Side-chain swaps in a nanobody against Leuconostoc YaaA

The target, the S4 domain-containing protein YaaA from Leuconostoc: MTKNIKITTEYITLTQLLKEENIISSGGQAKYYLMDFPVLLNGETENRRGKKLYNHDEITVDGENYVISLADNADEMIAAAQEEKAERAAAAKKTVRNDRIKAQKAAVAKERKEARFAELRKKNGTRAGGFGRSNQGGRGTGPKGPSSWNSNR

The starting nanobody (VHH): QVQLVESGGSLVQPGGSLRLSCAASGRTSSINAVGWFRQAPGKEREFVAAIAGRGGITNYADSAKGRFTLSRDNTKNTVYLQMNSLKPDDTAVYYCAASRRRSINTALGNYDYWGQGTQVTVSS

Predicted starting complex, target first:
Amino acid sequence: MTKNIKITTEYITLTQLLKEENIISSGGQAKYYLMDFPVLLNGETENRRGKKLYNHDEITVDGENYVISLADNADEMIAAAQEEKAERAAAAKKTVRNDRIKAQKAAVAKERKEARFAELRKKNGTRAGGFGRSNQGGRGTGPKGPSSWNSNR
Amino acid sequence: QVQLVESGGSLVQPGGSLRLSCAASGRTSSINAVGWFRQAPGKEREFVAAIAGRGGITNYADSAKGRFTLSRDNTKNTVYLQMNSLKPDDTAVYYCAASRRRSINTALGNYDYWGQGTQVTVSS
């Protein structure tokens, strides 16, 4: 007997099918189930729990046949989900740009602060003549910069 | 072709523990799942828990979750149901069942072989 599975998304995963058909009781079991009991997807063995199942796909599980079909309202629901995804992507891109700008400003401020300290050390050393550990006044390349911004040091 | 024998049913006090055993014999290579069902007086037989596959995937009824644990010994073809924190509501005849189906489902009709049952009584 063939059972029609109506979906309101572009696809469902093999895990979702197994769970909704009560073949497994939780999504976490799919890996272990498929290790023991591979399915047929369009006549070919399939054991990947994340395999996407699209409209018209045919799946055989334990001798039972399933056909994936788009529900009557699927076009509207898919379009709405795509619009929401695009809105989140645009918002995320704006946030990444803002974070990059903020990090760049912080790096410039840090460089200015370090340069001022270097200038003050030169003035103090010239006027005071090698105070204290004068034998080791020079430092190698600057301090270890944070790895979070690309290499100004 | 497959015989199932339950054992371990007893009288216990509330809060107590009990381990049921289901020993399978015969043509057991065709068995993919073993389940436990129970039937209280005047009630329908209901699903308790099931285990399937070599990976041992499990399904527990809500009334059993957190209190009951399935395990098995493949060398003895035996499945165990460890029942902890027993309540008077757990009083029932417990039945072992075996299925050739490759699922851990709750439906009675998917189980091909049944044991005779073992009585569990939880009472003060």

Numbering runs sequentially along each chain and follows no antibody scheme. All structures and outcomes here are predictions, with no measured affinities behind them.

The target site combines helical residues (E21, Q29, Y32, Y33, M35, D36), loop residues (N22, I23, I24, S25, F37, P38, D62) and the strand residue E64. In the starting model, the nanobody's CDR1 places N32 against target F37. From CDR2, R54 and G55 engage D36, while I57, T58 and N59 cover S25, Q29 and Y33. From CDR3, R101 pairs with E64, R102 lies against Y33, F37 and D62, and S103 and I104 meet I23 and I24.

Every swap is in the nanobody, and each variant is compared with the template, meaning the best design so far.

1. N32I ranks lower than the template. The original CDR1 asparagine rests against target F37, but the isoleucine variant cannot be placed on the target reliably. A nonpolar group would normally suit a phenylalanine neighbor, so the trouble may be shape: isoleucine branches right next to the backbone. There are no new contacts to check that against.

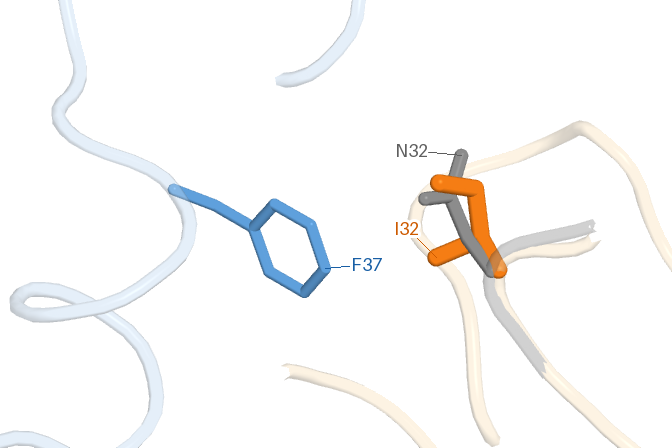
N32I beside target F37, with the variant laid onto the earlier pose, the old side chain in gray, the new one in orange and target residues in blue. Throughout, dashed lines are the polar contacts of just the one model drawn; a bond that most other predictions lack is treated as absent in the text.

2. T58L/R102I comes out behind in the prediction. In the template, T58 in CDR2 hydrogen-bonds through its backbone to target S25 and Q29. R102 in CDR3 does the same with Y33 and D62, and also lies against both of them and F37. The variant has no dependable pose. Losing arginine's reach and charge is a plausible cause, but the two swaps cannot be separated.

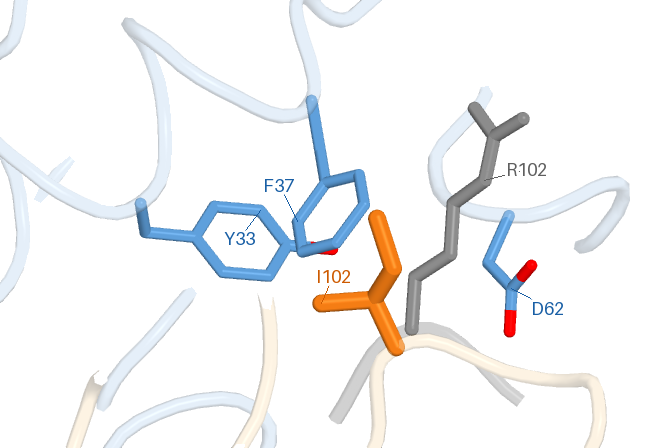
R102I with target Y33, F37 and D62, the variant laid onto the earlier pose.

3. With G53N/I104L, the modelled interaction gets weaker. G53 in CDR2 only grazes target D36 and F37, while I104 in CDR3 makes a main-chain hydrogen bond with I23 and leans on I24. The variant's binding mode is uncertain. Replacing glycine can crowd a turn or restrict its backbone angles, though this pair alone does not show which swap is responsible.

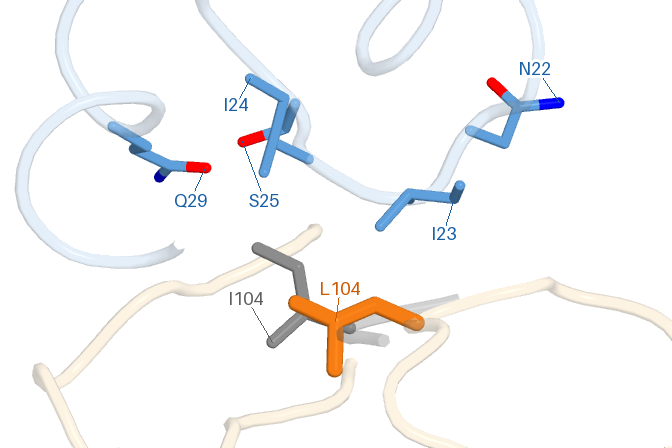
I104L with target N22, I23, I24, S25 and Q29.

4. G55Y ranks higher. Glycine at this CDR2 position offers only a backbone hydrogen bond to target D36. Tyrosine keeps that bond and adds packing against Y32, M35 and D36. The likely benefit is that a broad ring covers aromatic and methionine surface on the helix that glycine leaves unused. G55Y goes into the template.

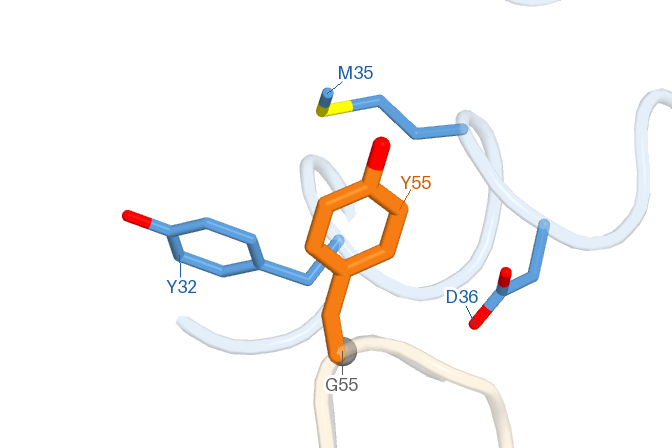
G55Y with target Y32, M35 and D36.

5. R102P falls far behind in the prediction. The arginine's backbone bonds to target Y33 and D62 and its packing across Y33, F37 and D62 give way to a complex with no trustworthy pose. Proline has no backbone NH, restricts the loop, and is short and uncharged. Any of these could hurt at such a well-connected CDR3 position.

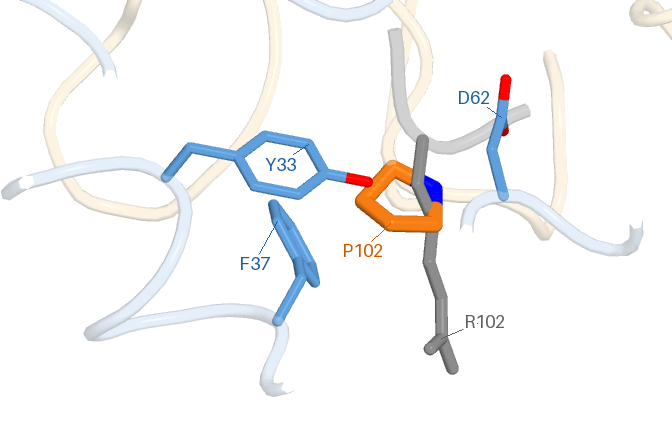
R102P with target Y33, F37 and D62.

6. T58Y ranks about level with the template. Tyrosine makes the same backbone hydrogen bonds to target S25 and Q29 as threonine, and neighboring I57 picks up contact with target Y32. Position 58 seems to work through its main chain, which would explain why a much larger side chain matters so little. The template keeps threonine.

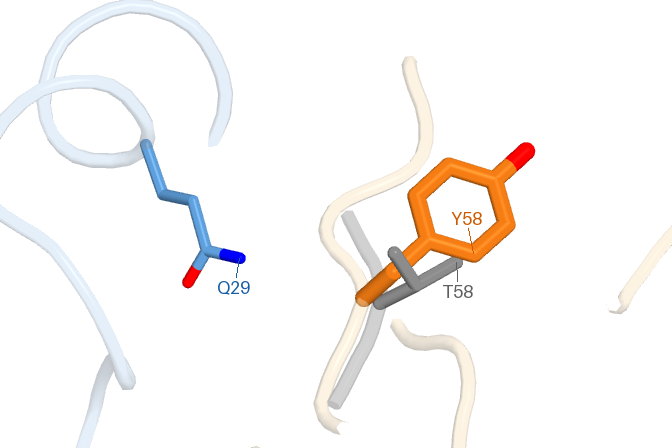
T58Y with target Q29.

7. For N105I, the modelled interaction weakens. The CDR3 asparagine just brushes target N22, and isoleucine has no consistent contact with the target. So small a lost contact hardly explains the result. Asparagine may help shape the loop, or simply suit this polar edge better than a branched hydrocarbon does.

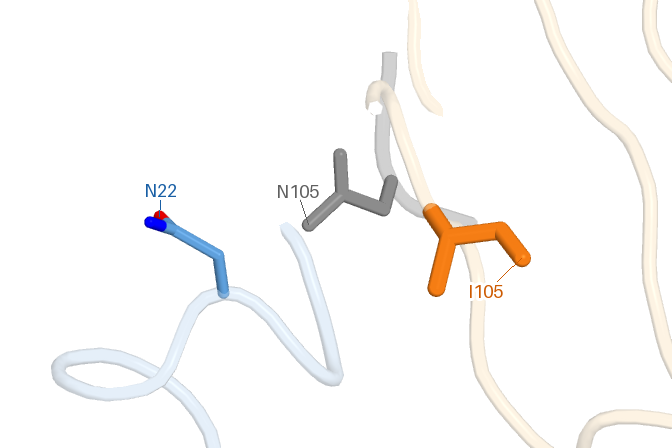
N105I with target N22.

8. R54K/I104N ranks far lower. In CDR2, lysine keeps the backbone bond to target D36 and sits against it, but arginine's salt bridge is gone. In CDR3, asparagine loses isoleucine's main-chain bond with I23 and its packing on I24, and only skims N22. Nanobody I57 gains contact with target Y32. Both loops give something up, so this variant alone cannot divide the blame.

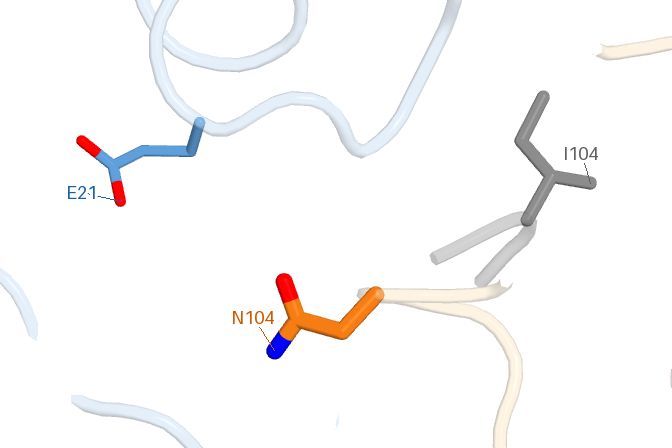
I104N with target E21, the old binder laid onto the new pose.

9. R101Y/N105L comes out well behind in the prediction, a large drop. In the current template, R101 rests against target D62 and forms its salt bridge there, while N105 lightly touches N22. With both CDR3 swaps, no convincing pose emerges. Removing a positive charge beside an acidic patch could be costly, as could making position 105 nonpolar again, but neither is tested alone here.

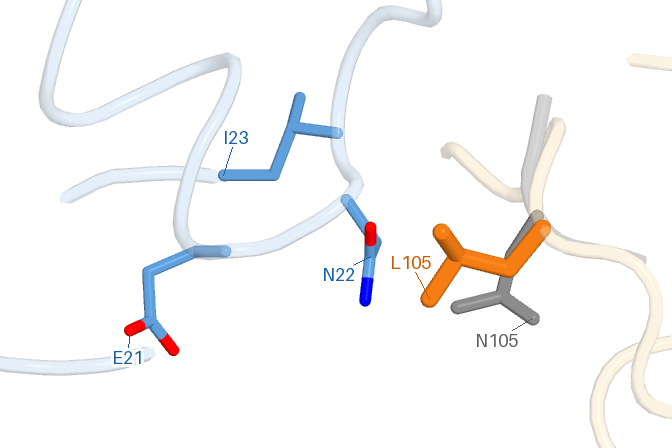
N105L with target E21, N22 and I23, the variant laid onto the earlier pose.

10. A52L makes the modelled interaction stronger. Alanine at this CDR2 position has no lasting contact with the target, whereas leucine reaches Y33 and F37. It probably fills a gap beside those rings and buries nonpolar surface. The gain comes even though nanobody Y55 loses its backbone bond to D36. The template now carries A52L/G55Y.

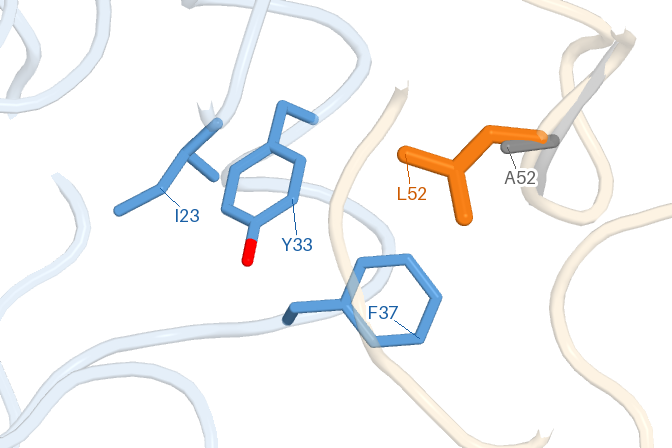
A52L with target I23, Y33 and F37.

11. A107G leaves the ranking essentially unchanged. Neither alanine nor glycine at this CDR3 position holds a contact with the target. Dropping the methyl group apparently costs nothing at the interface, and any added flexibility brings no visible benefit. Alanine stays.

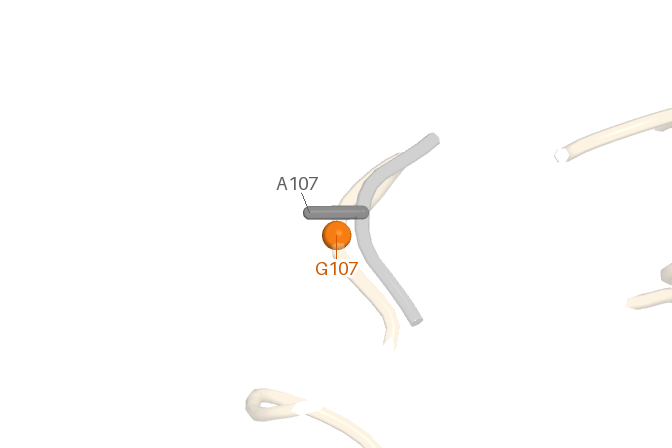
A107G, with no target residue close enough to be drawn.

12. With N32Q/Y55N, the modelled interaction gets much weaker. The template has N32 against target F37 and Y55 spread over Y32, M35 and D36, and the variant cannot be positioned with any certainty. A small polar amide is unlikely to replace the tyrosine ring, whose value variant 4 suggests. The longer glutamine in CDR1 may also contribute.

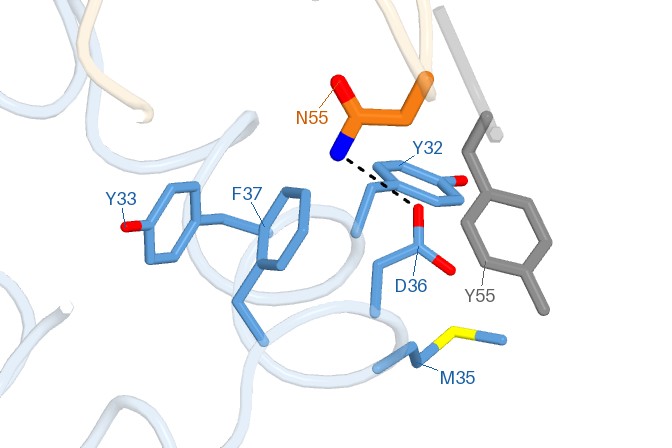
Y55N with target Y32, Y33, M35, D36 and F37.

13. V34M comes out roughly even in the prediction. This CDR1 position makes no sustained target contact as valine or methionine, and in a VHH it usually points into the domain's core. Nanobody R101 gains a salt bridge to target E64 without a clear benefit. The swap is not kept.

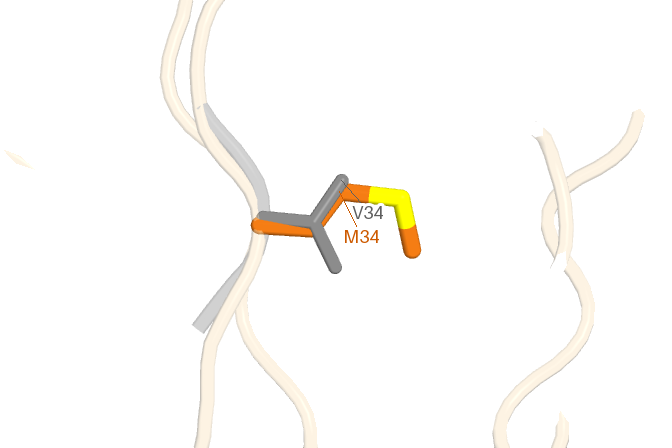
V34M, with no target residue close enough to be drawn.

14. R101K ranks about the same. Arginine packs against target D62 and forms a salt bridge with it, while lysine hardly reaches it. That particular bridge therefore looks dispensable. Lysine preserves the positive charge near D62 and E64, which may be all that is needed. The template retains arginine.

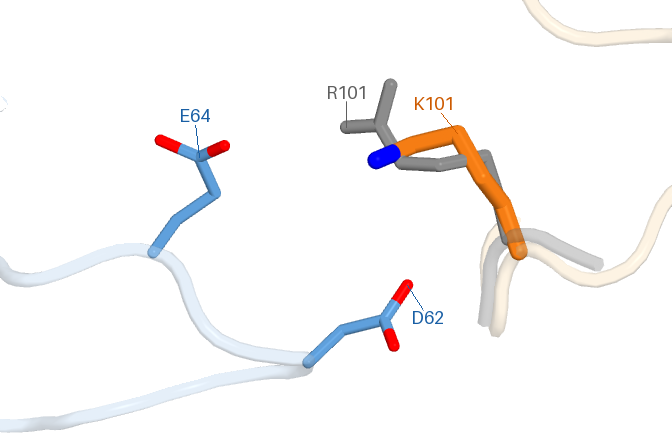
R101K with target D62 and E64.

15. R100T has no appreciable effect on the modelled interaction. Although it sits just before R101 and R102 in CDR3, position 100 does not engage the target as either residue. Its charge seems to matter little, and the template is left as it is.

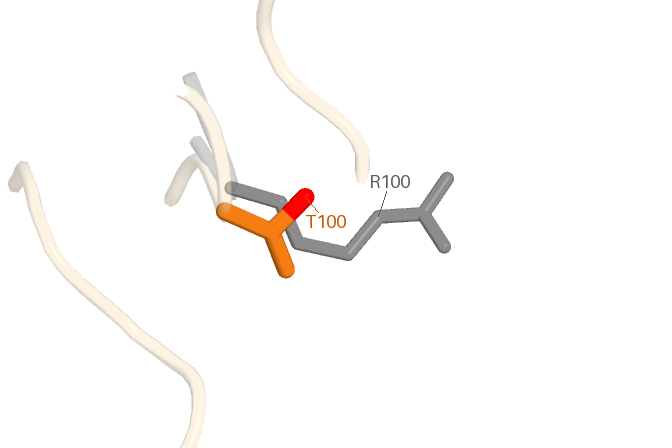
R100T, with no target residue close enough to be drawn.

16. R54K ties, more or less, with the template in the prediction. Lysine keeps the backbone bond to target D36 but loses arginine's packing and salt bridge. The pose shifts, nanobody Y55 regains its backbone bond to D36, and I57 meets target I24, which may compensate. This points to I104N as the likelier problem in variant 8, although the template has changed since then. Arginine stays.

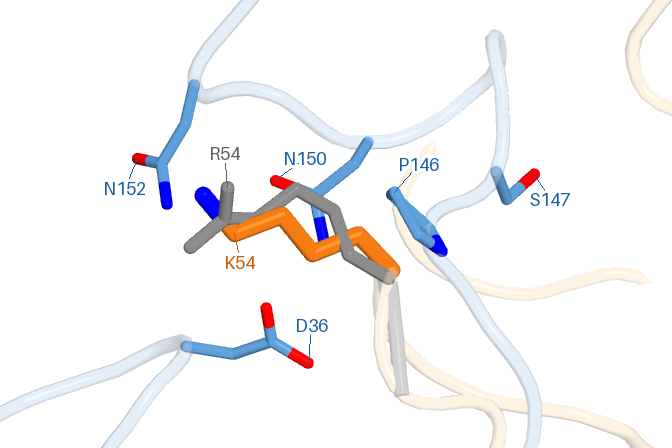
R54K with target D36, P146, S147, N150 and N152, the old binder laid onto the new pose.

17. R54N also ranks about level. Asparagine gives up the salt bridge and packing with target D36 but holds the backbone bond, and Y55 again recovers its own bond to D36. Since even a neutral residue is tolerated, the main-chain contact appears to matter more here than the charge. The swap is not carried forward.

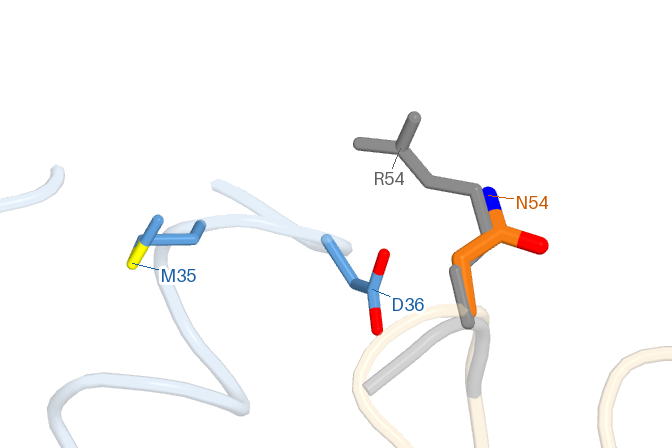
R54N with target M35 and D36.

18. N32L/I104L comes out ahead in the prediction. L32 lies against target F37 as asparagine did, now with a nonpolar side chain. L104 keeps the main-chain bond with I23 but loses isoleucine's packing on I24 and S25. Nearby, R102 gains a salt bridge to D62 and N105 gains a main-chain bond with N22, so CDR3 may be better seated. Neither swap can take the credit alone. Their success hints that G53N was the liability in variant 3, and that N32I suffered from its shape, though both were tested on the starting design. Both leucines join the template.

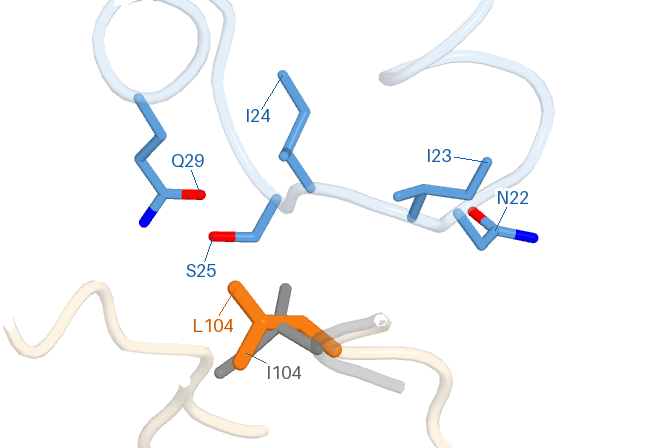
I104L with target N22, I23, I24, S25 and Q29.

The best design overall is N32L/A52L/G55Y/I104L, which ranks far higher than the start and has a confidently predicted interface.

Its sequence: QVQLVESGGSLVQPGGSLRLSCAASGRTSSILAVGWFRQAPGKEREFVAAILGRYGITNYADSAKGRFTLSRDNTKNTVYLQMNSLKPDDTAVYYCAASRRRSLNTALGNYDYWGQGTQVTVSS

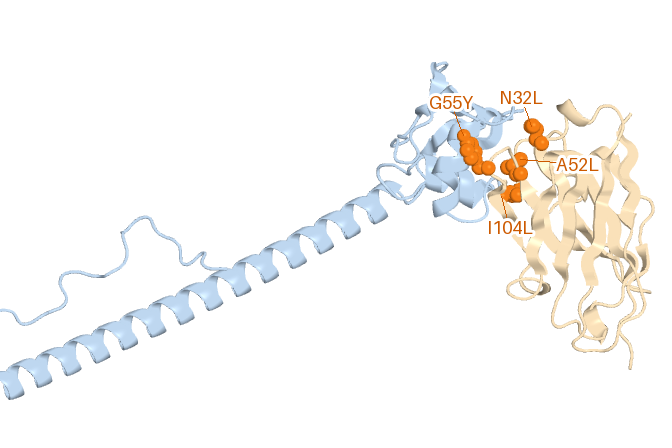
The whole final complex, with the target in pale blue, the nanobody in pale orange and the side chains that differ from the start as orange spheres.

The predictions favor a binder that covers this target's aromatic surface with well-fitting, largely nonpolar side chains. The clearest cases are tyrosine at nanobody position 55, over target Y32, M35 and D36, and leucine at 52, against Y33 and F37, since each helps as a single swap. Leucine at 32 also fits beside F37, with evidence only from a pair. I57 and N59 extend the coverage across Y33, Q29 and S25.

In CDR3, the models favor arginine at 102, spanning target Y33, F37 and D62. They favor leucine or isoleucine at 104 and asparagine at 105, which in the final design pair main chain to main chain with I23 and N22, while S103 also bonds to the N22 backbone. Position 101 accepts arginine or lysine near the acidic D62 and E64. Positions 54 and 58 seem to contribute mainly backbone hydrogen bonds and tolerate the single swaps tried, as do the noncontacting positions 34, 100 and 107.

The predictions argue against proline at 102 and isoleucine at 32 or 105. With less certainty, because these swaps appear only in pairs, they also discourage asparagine at 53, 55 or 104, glutamine at 32, leucine at 58 or 105, tyrosine at 101 and isoleucine at 102.